Reading an Interface One Mutation at a Time: A Minibinder Against a UPF0102 Protein

The target is UPF0102 protein HYZ80_00390 from Candidatus Parcubacteria bacterium; the sequence used here may be a single domain of it. The binder is a 63-residue minibinder, mutated in rounds, with each variant compared against the best design so far, the incumbent. Everything said here about structure or binding is a computed prediction, and nothing has been measured in a lab.

Target sequence: MPQTQKQFIGRHGEEAAAAFLRRLGYRIIETNWRPRRGRGELDLIASHRGALVFVEVKTRHAAVTPFPAEANITPTKIRHLQQLAARYLLEHPVWQSGPAQIDVIAVEFTEGRAPVIRHWPRAVGAPR

Starting binder sequence: QPIKEFQLTKKAEVDGKEYTFTGDFRQQGNELRILSMKATDEDGNEVELSLSMAVYSVIILLQ

Structure prediction before any mutation:
């Protein structure tokens, strides 16, 4: 049961983030994009006001830790996100001439607490 | 930071049953907080929200 809820929250946290972005006028282009070669994935890719927006979604469903969901973004993860974003741009030239940004969205569903979504535009420096 | 509060109501099917979801939201700065949520079944009875139903409520209401 706890494992199923954890997996459920993880999987659906991205859907909640996508719905949140759509309500703000973002258009979702891709979900769970993987490069043709290499490892990793980008959780969400959206466009907004002419910019390409790569989104890392951090979910939290347990009240065990006092830290917010986005607290665990390491320098290694930052570099990986930047590399994946650069790969996406390389594979999709139509977006290469415009602005791009890497955002973080925290989605917190914890029993006994009100759900929260926090959006951090440009939380990670975009590739170049 | 300006505070914006609003209510959303939507009907959706979950696991073959139709529910009416209602939620009260508060946006301030970069944060959206879901102040309350409820679901009522086809007969108008309020249904207890499990964690998974709460997650569905947020997804459905924001779409």
């Amino acid at each position: 049961m706890p494992q199923t809820q954890k997996q459920f929250i993880g999987r659906h946290g991205e859907e909640a983030a996508a719905a949140f972005l759509r309500r703000l006028g973002y258009r979702i282009i891709e979900t769970n994009w993987r490069p043709r070669r290499g490892r990793g994935e980008l959780d969400l890719i959206a466009s907004h006001r002419g910019a390409l927006v790569f989104v890392e979604v951090k979910t939290r469903h347990a009240a065990v830790t006092p830290f917010p969901a986005e607290a665990n973004i390491t320098p290694t993860k930052i570099r990986h996100l930047q590399q994946l974003a650069a790969r996406y741009l390389l594979e999709h030239p139509v977006w290469q001439s415009g602005p791009a940004q890497i955002d973080v969205i925290a989605v917190e569903f914890t029993e006994g607490r009100a759900p929260v979504i926090r959006h951090w535009p440009r939380a990670v420096g975009a590739p170049r | 930071q300006p505070i914006k509060e609003f209510q959303l109501t939507k009907k959706a099917e979950v696991d073959g049953k139709e529910y009416t979801f209602t939620g009260d939201f508060r946006q301030q700065g970069n944060e959206l907080r879901i102040l309350s949520m409820k679901a009522t079944d086809e007969d108008g009875n309020e249904v207890e929200l499990s964690l998974s139903m709460a997650v569905y409520s947020v997804i459905i209401l924001l779409q």

The target site has two parts. One is a helical face that includes Phe8, Ile9, His12, Ala16, Ala19, Phe20 and Arg23. The other is a stretch running from Phe109 through Pro115 to Trp120, part strand and part loop. In the starting model, the binder's strand 3 lies along the target's 115 to 119 segment, where backbone hydrogen bonds tie Asn30, Leu32 and Ile34 to His119, Ile117 and Pro115. The binder's helix, from Leu51 to Leu62, covers the helical face with mostly greasy side chains.

Round 1. If you can, please tell me: with the L32F, I34V, L62S variant, does the binder become less sticky toward the target, as predicted? Result: Yes, much less sticky by prediction, so the incumbent stays. In the incumbent, binder Leu32 packs on target Phe20, Ile34 on Pro115, and Leu62 on Ala19 and Phe20. The variant's model settles on no trustworthy placement, so there are no new contacts to compare. Putting polar serine in a greasy spot may contribute, but the three mutations came together and none can be blamed alone.

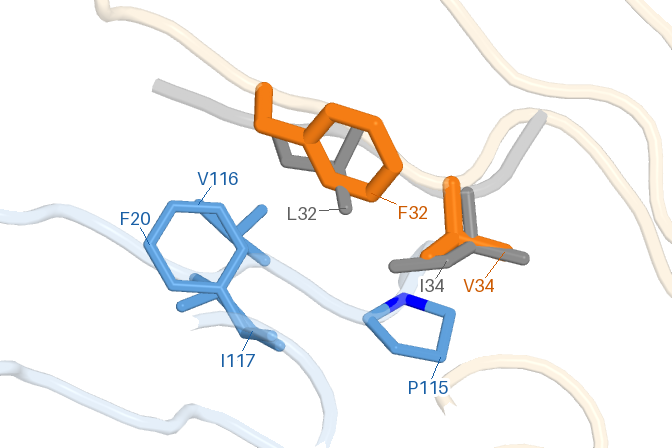
Close-up of L32F and I34V, with the variant laid onto the earlier design's pose (old side chains gray, new ones orange) and target residues Phe20, Pro115, Val116 and Ile117 in blue. These views use one predicted model apiece and draw its polar contacts as dashes; the discussion ignores those that don't recur across predictions.

Round 2. Does the combination N30A, E31P, L62F leave predicted binding intact? Result: No, it is expected to impair binding severely, and the incumbent is kept. Binder Asn30 uses its side chain to hydrogen-bond the backbone of target His119, and Glu31 forms a salt bridge with Arg118. Alanine and proline can do neither of these things, which probably hurts. Leu62, on Ala19 and Phe20, becomes a bulkier phenylalanine. Again the model finds no dependable pose, and the shares of the three mutations can't be separated.

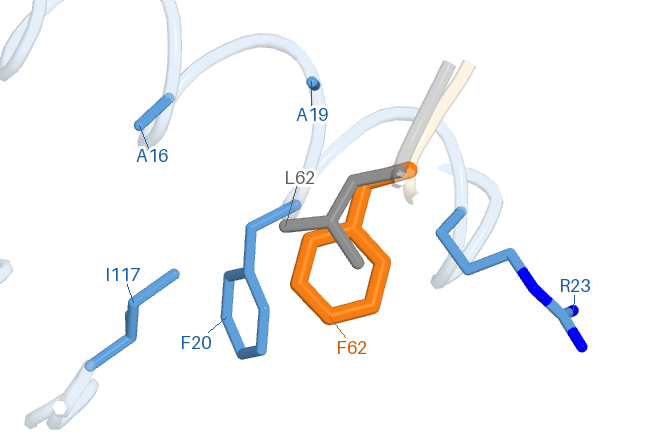
Close-up of L62F, with target residues Ala16, Ala19, Phe20, Arg23 and Ile117.

Round 3. Would L62Q, a single mutation near the end of the binder's helix, be a gain or a loss for predicted binding to the target? Result: A loss, by prediction, and the incumbent stands. Leu62 packs on target Ala19 and Phe20; Gln62 still reaches both and adds Arg23. So contact is not what goes missing. The likelier problem is polarity, since glutamine's amide has to sit against the greasy surface of Ala19 and Phe20.

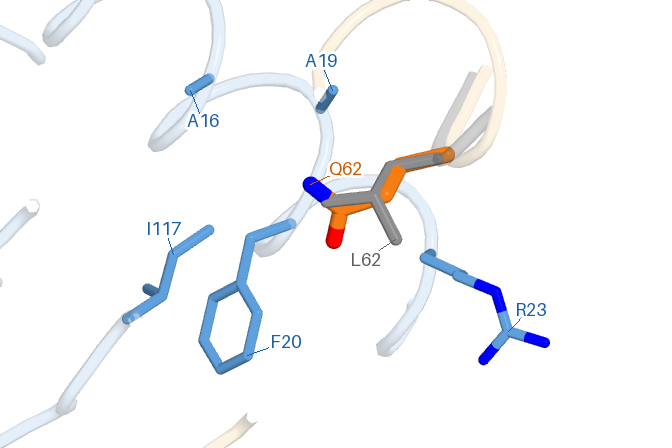
Close-up of L62Q, with target residues Ala16, Ala19, Phe20, Arg23 and Ile117.

Round 4. Is the S52V variant, changed early in the binder's helix, a predicted improvement over the incumbent for binding the target? Result: Yes, a predicted improvement, and S52V becomes the new incumbent. Both the old serine and the new valine pack on target Phe8. What changes is the character of the contact: a small polar side chain gives way to a greasy one, which probably suits an aromatic ring better. Nearby, binder Leu51 also picks up target Met1.

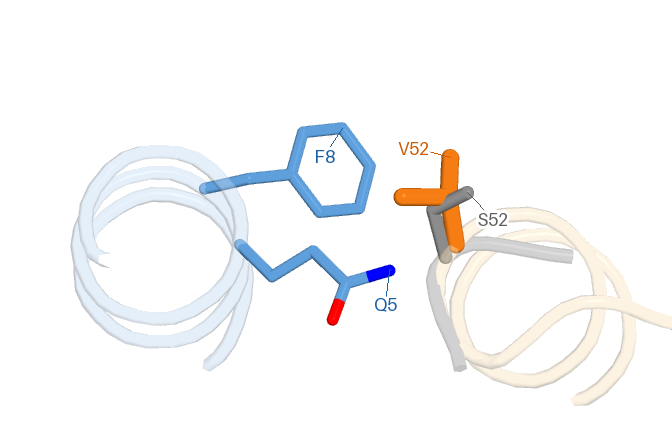
Close-up of S52V, with target residues Gln5 and Phe8.

Round 5. If you can, please tell me: with the I59V variant, does the binder become less sticky toward the target, as predicted? Result: No, about equally sticky by prediction, and the mutation is not carried forward. Ile59 packs on target His12, Glu15 and Ala16, and Val59 touches the same three. Losing one carbon from a greasy side chain seems to be tolerated here. The model also loses the salt bridge between binder Glu31 and target Arg118, with no clear penalty.

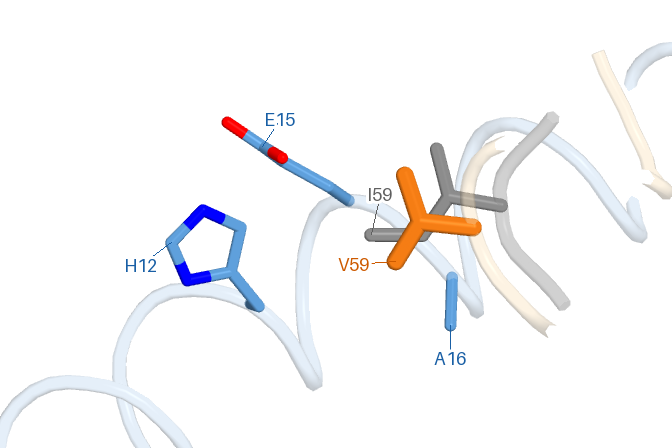
Close-up of I59V, with target residues His12, Glu15 and Ala16.

Round 6. Does A54M, in the middle of the binder's helix, leave predicted binding intact? Result: Yes, and it is predicted to improve it, so A54M joins S52V in the incumbent. Ala54 has only marginal contact with target Phe109, while Met54 packs on Pro115. The longer, greasy side chain probably fills space that alanine left open. Binder Met37 gives up its own contact with Pro115 in this model, so one methionine partly takes over from another.

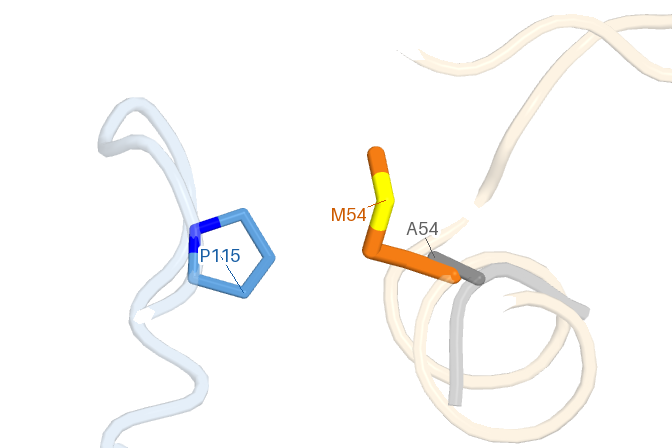
Close-up of A54M, with target residue Pro115.

Round 7. Would L8K, on the binder's first strand, be a gain or a loss for predicted binding to the target? Result: A loss, by prediction, so the incumbent is unchanged. Leu8 packs on target Arg23. Lys8 instead brings a positive charge close to the positive charge of that arginine. Like charges repel, which is the likely reason for the drop.

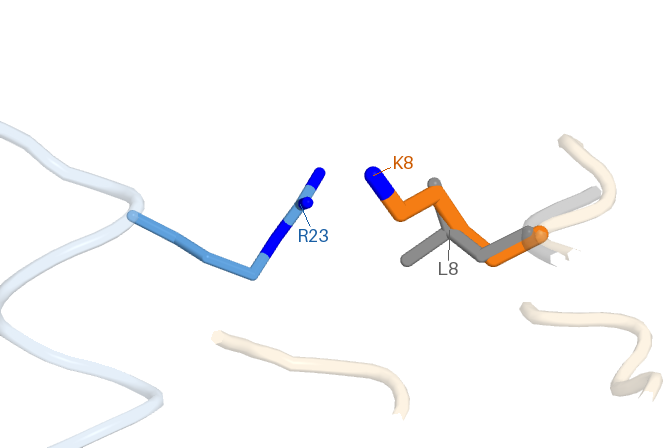
Close-up of L8K, with target residue Arg23.

Round 8. Is the L32Y variant, changed in the middle of the binder's strand 3, a predicted improvement over the incumbent for binding the target? Result: No, it's a predicted step backward, and the incumbent stays. Tyr32 keeps everything listed for Leu32: packing on target Phe20 and the backbone hydrogen bond with Ile117. The contacts therefore don't explain the loss. One possible reason is that tyrosine is larger and carries a polar hydroxyl into a spot that leucine already fills.

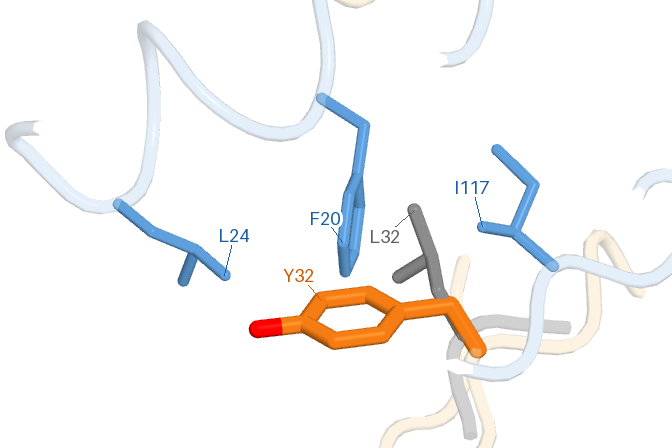
Close-up of L32Y, with target residues Phe20, Leu24 and Ile117.

Round 9. If you can, please tell me: with the S50D, Y56I, I59V variant, does the binder become less sticky toward the target, as predicted? Result: No, it becomes stickier by prediction, and all three mutations enter the incumbent. Residue 50 of the binder, in a loop, has no lasting target contact as either serine or aspartate. Residue 56 packs on target Phe8 as tyrosine and as isoleucine alike. Val59 keeps His12, Glu15 and Ala16. I59V made little difference alone in an earlier background, so the gain may lie with the other two or with the combination; this round can't say which.

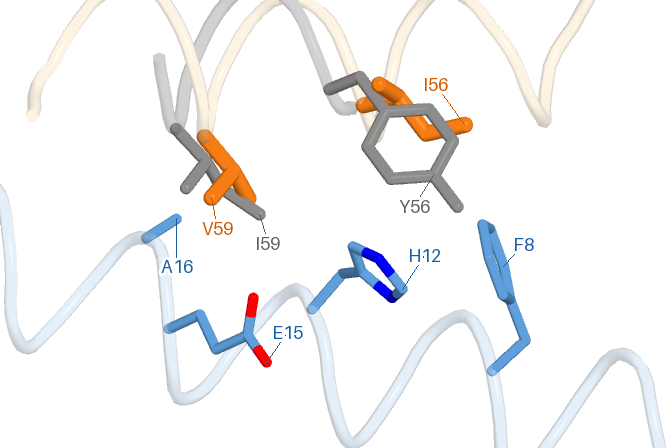
Close-up of I59V and Y56I, with target residues Phe8, His12, Glu15 and Ala16.

Round 10. Does V55A, on the binder's helix, leave predicted binding intact? Result: Yes, essentially untouched by prediction, and the incumbent keeps its valine. Val55 packs on target Phe8, His12 and Phe109; the smaller Ala55 keeps His12 and Phe109 but lets go of Phe8. Other helix residues, Val52 and Ile56, also cover Phe8, which may be why the loss costs so little.

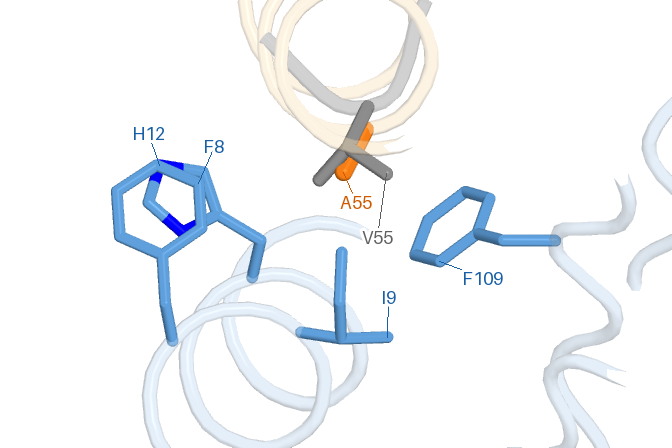
Close-up of V55A, with target residues Phe8, Ile9, His12 and Phe109.

Round 11. Would V55M, at the same helix position, be a gain or a loss for predicted binding to the target? Result: A loss, and a large one by prediction; the incumbent remains. Met55 still packs on target His12 and Phe109, and trades Phe8 for Ile9. Alanine also gave up Phe8 without much harm, so that missing contact is a poor explanation. More likely the long methionine is simply too big for this position.

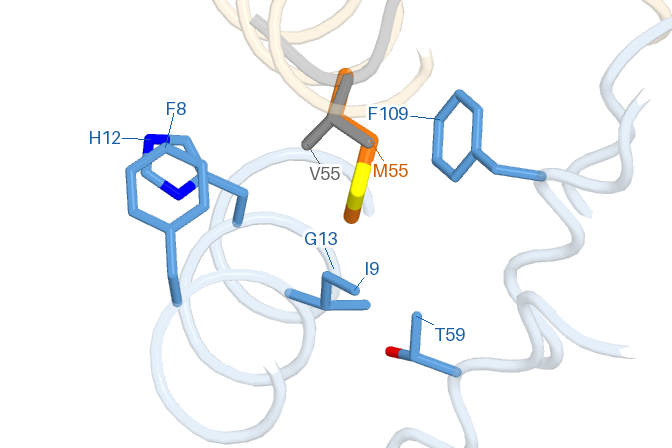
Close-up of V55M, with target residues Phe8, Ile9, His12, Gly13, Thr59 and Phe109.

Round 12. Is the E18T, E48K, M53L variant a predicted improvement over the incumbent for binding the target? Result: No, it's on par by prediction, and none of the three is carried forward. Binder residues 18, on strand 2, 48, in a loop, and 53, on the helix, have no lasting target contact before or after. Even replacing the negative charge at 48 with a positive one makes little difference in this combination, which fits positions that sit off the interface.

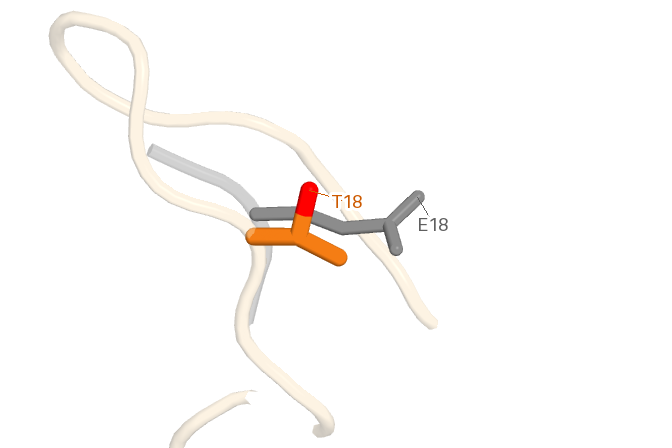
Close-up of E18T, where no target residue is close enough to be drawn.

Round 13. If you can, please tell me: with the L32I, I56A, L61V variant, does the binder become less sticky toward the target, as predicted? Result: Yes, far less sticky by prediction, so the incumbent stays. Ile32 keeps Leu32's packing on target Phe20 and its backbone hydrogen bond with Ile117. Residue 61 only grazes Arg23 in either form. The clearest change is at 56, where isoleucine packs on Phe8 and alanine merely brushes it. That lost greasy surface may matter, but the three mutations weren't separated.

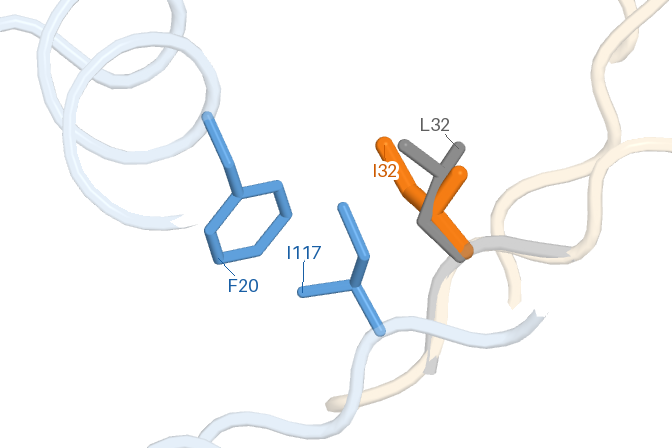
Close-up of L32I, with target residues Phe20 and Ile117.

Round 14. Does I34E, on the binder's strand 3, leave predicted binding intact? Result: No, it is predicted to impair binding badly, and the incumbent is retained. Ile34 packs on target Pro115 and shares a backbone hydrogen bond with it. With glutamate, the whole pose changes: residue 34 now bonds through its backbone to His119 and packs on Trp120. A charged side chain is probably a poor match for the greasy spot by Pro115.

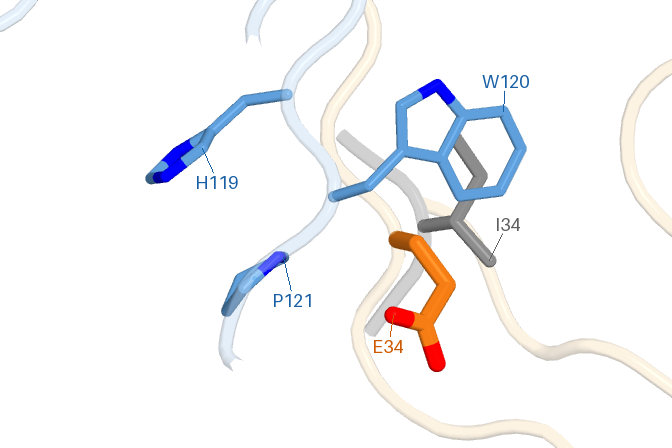
Close-up of I34E, with the old binder laid onto the new pose and target residues His119, Trp120 and Pro121.

Round 15. Would L8H, E31R, I34A together be a gain or a loss for predicted binding to the target? Result: A loss, again a large one by prediction, and the incumbent holds. The pose changes here too, with Ala34 placed at target His119 and Trp120 instead of Pro115. His8 loses Leu8's packing on Arg23. Arg31 leaves Val116 and Arg118 for Phe20 and Arg23, where its positive charge sits near another. That repulsion likely hurts, though no single mutation can be held responsible.

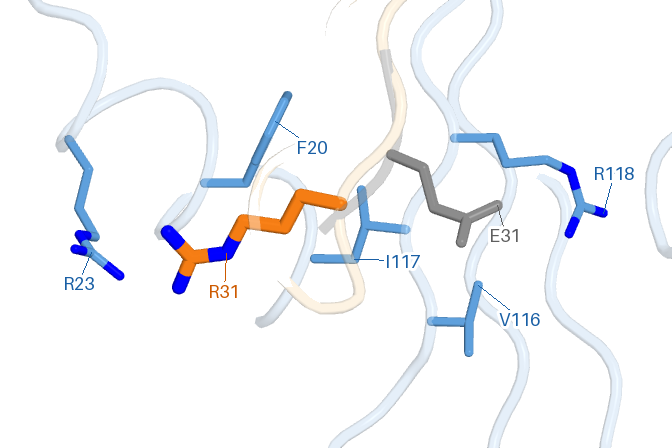
Close-up of E31R, with target residues Phe20, Arg23, Val116, Ile117 and Arg118.

Round 16. Is the E18T variant, now on its own, a predicted improvement over the incumbent for binding the target? Result: No, it's on par by prediction, and the incumbent keeps glutamate. Neither Glu18 nor Thr18 has a lasting contact with the target, so there is little at the interface for this change to disturb.

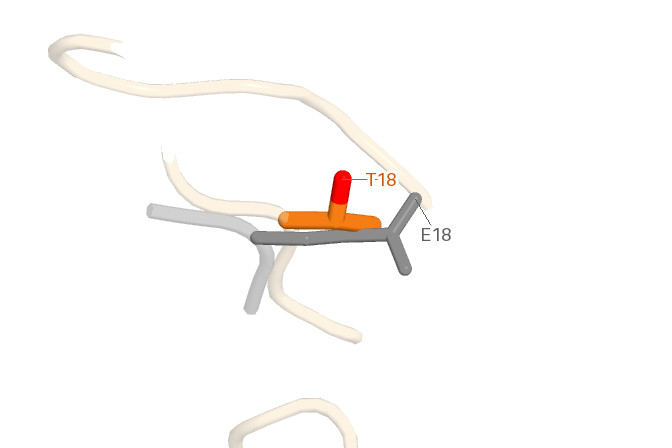
Close-up of E18T made alone, where no target residue is close enough to be drawn.

Round 17. If you can, please tell me: with the L62Y variant, does the binder become less sticky toward the target, as predicted? Result: Yes, much less sticky by prediction, and leucine stays in the incumbent. Leu62 now packs on target Ala19 and Arg23; Tyr62 touches both and adds Phe20. More contacts, yet a far worse outcome, so the contact list doesn't account for it. Tyrosine's extra bulk is a plausible reason.

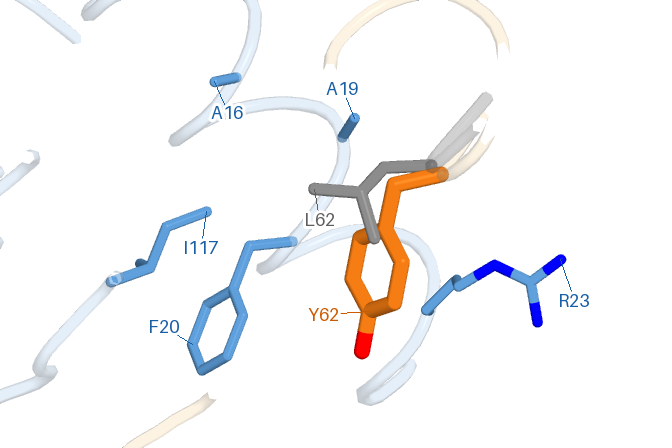
Close-up of L62Y, with target residues Ala16, Ala19, Phe20, Arg23 and Ile117.

Round 18. Does L49V, in the loop before the binder's helix, leave predicted binding intact? Result: Yes, essentially untouched by prediction, and the mutation is not adopted. Residue 49 has no lasting target contact as leucine or valine. Elsewhere, binder Met37 and Val58 lose their packing on target Pro115 while Val52 gains Gln5, with no clear net effect.

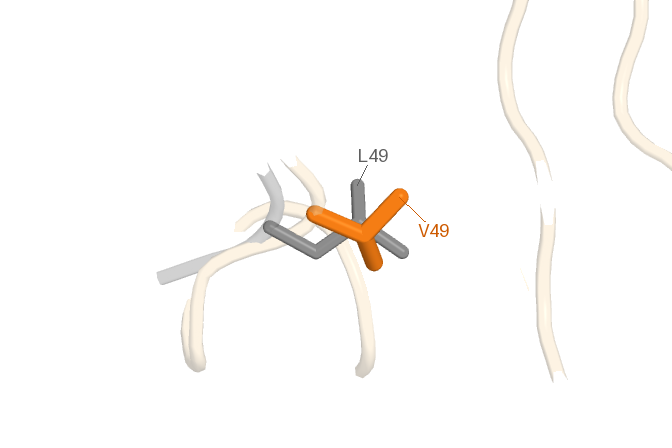
Close-up of L49V, where no target residue is close enough to be drawn.

The best design overall is therefore the incumbent from round 9, carrying S50D, S52V, A54M, Y56I and I59V. It is predicted to bind far better than the starting design.

Final binder sequence: QPIKEFQLTKKAEVDGKEYTFTGDFRQQGNELRILSMKATDEDGNEVELDLVMMVISVVILLQ

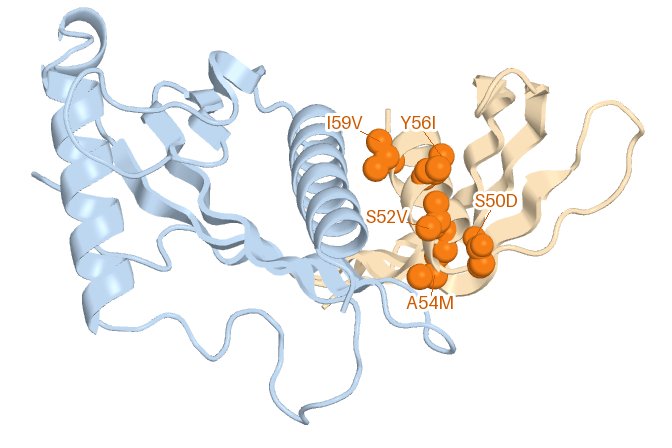
The whole final complex, with the target in pale blue, the binder in pale orange, and the side chains that differ from the start as orange spheres.

What does this target want from a binder? The predictions favor a greasy helix against the target's helical face. Position 52 does better with valine than serine against Phe8, and position 54 favors methionine over alanine near Pro115. Isoleucine at 56 belongs to a winning combination, and alanine there to a losing one, so its own value is likely but unproven. Position 59 accepts isoleucine or valine. Position 55 wants something small, valine or alanine, and not methionine.

Position 62 favors leucine: glutamine and tyrosine each lose when tried alone, and serine and phenylalanine appear only in losing combinations. On strand 3, leucine at 32 beats tyrosine, and every combination that replaces it also loses. Position 34 should stay greasy: glutamate there is predicted to cost both the pose and the binding. Asn30 and Glu31 are best left alone, though they were only changed alongside other residues. Near target Arg23, avoid adding positive charge, as lysine at position 8 shows.

Finally, position 18, and probably 49, offer little leverage on binding. More contacts don't guarantee a better design either: at position 62, the side chain's size and polarity seem to matter more than how many target residues it touches.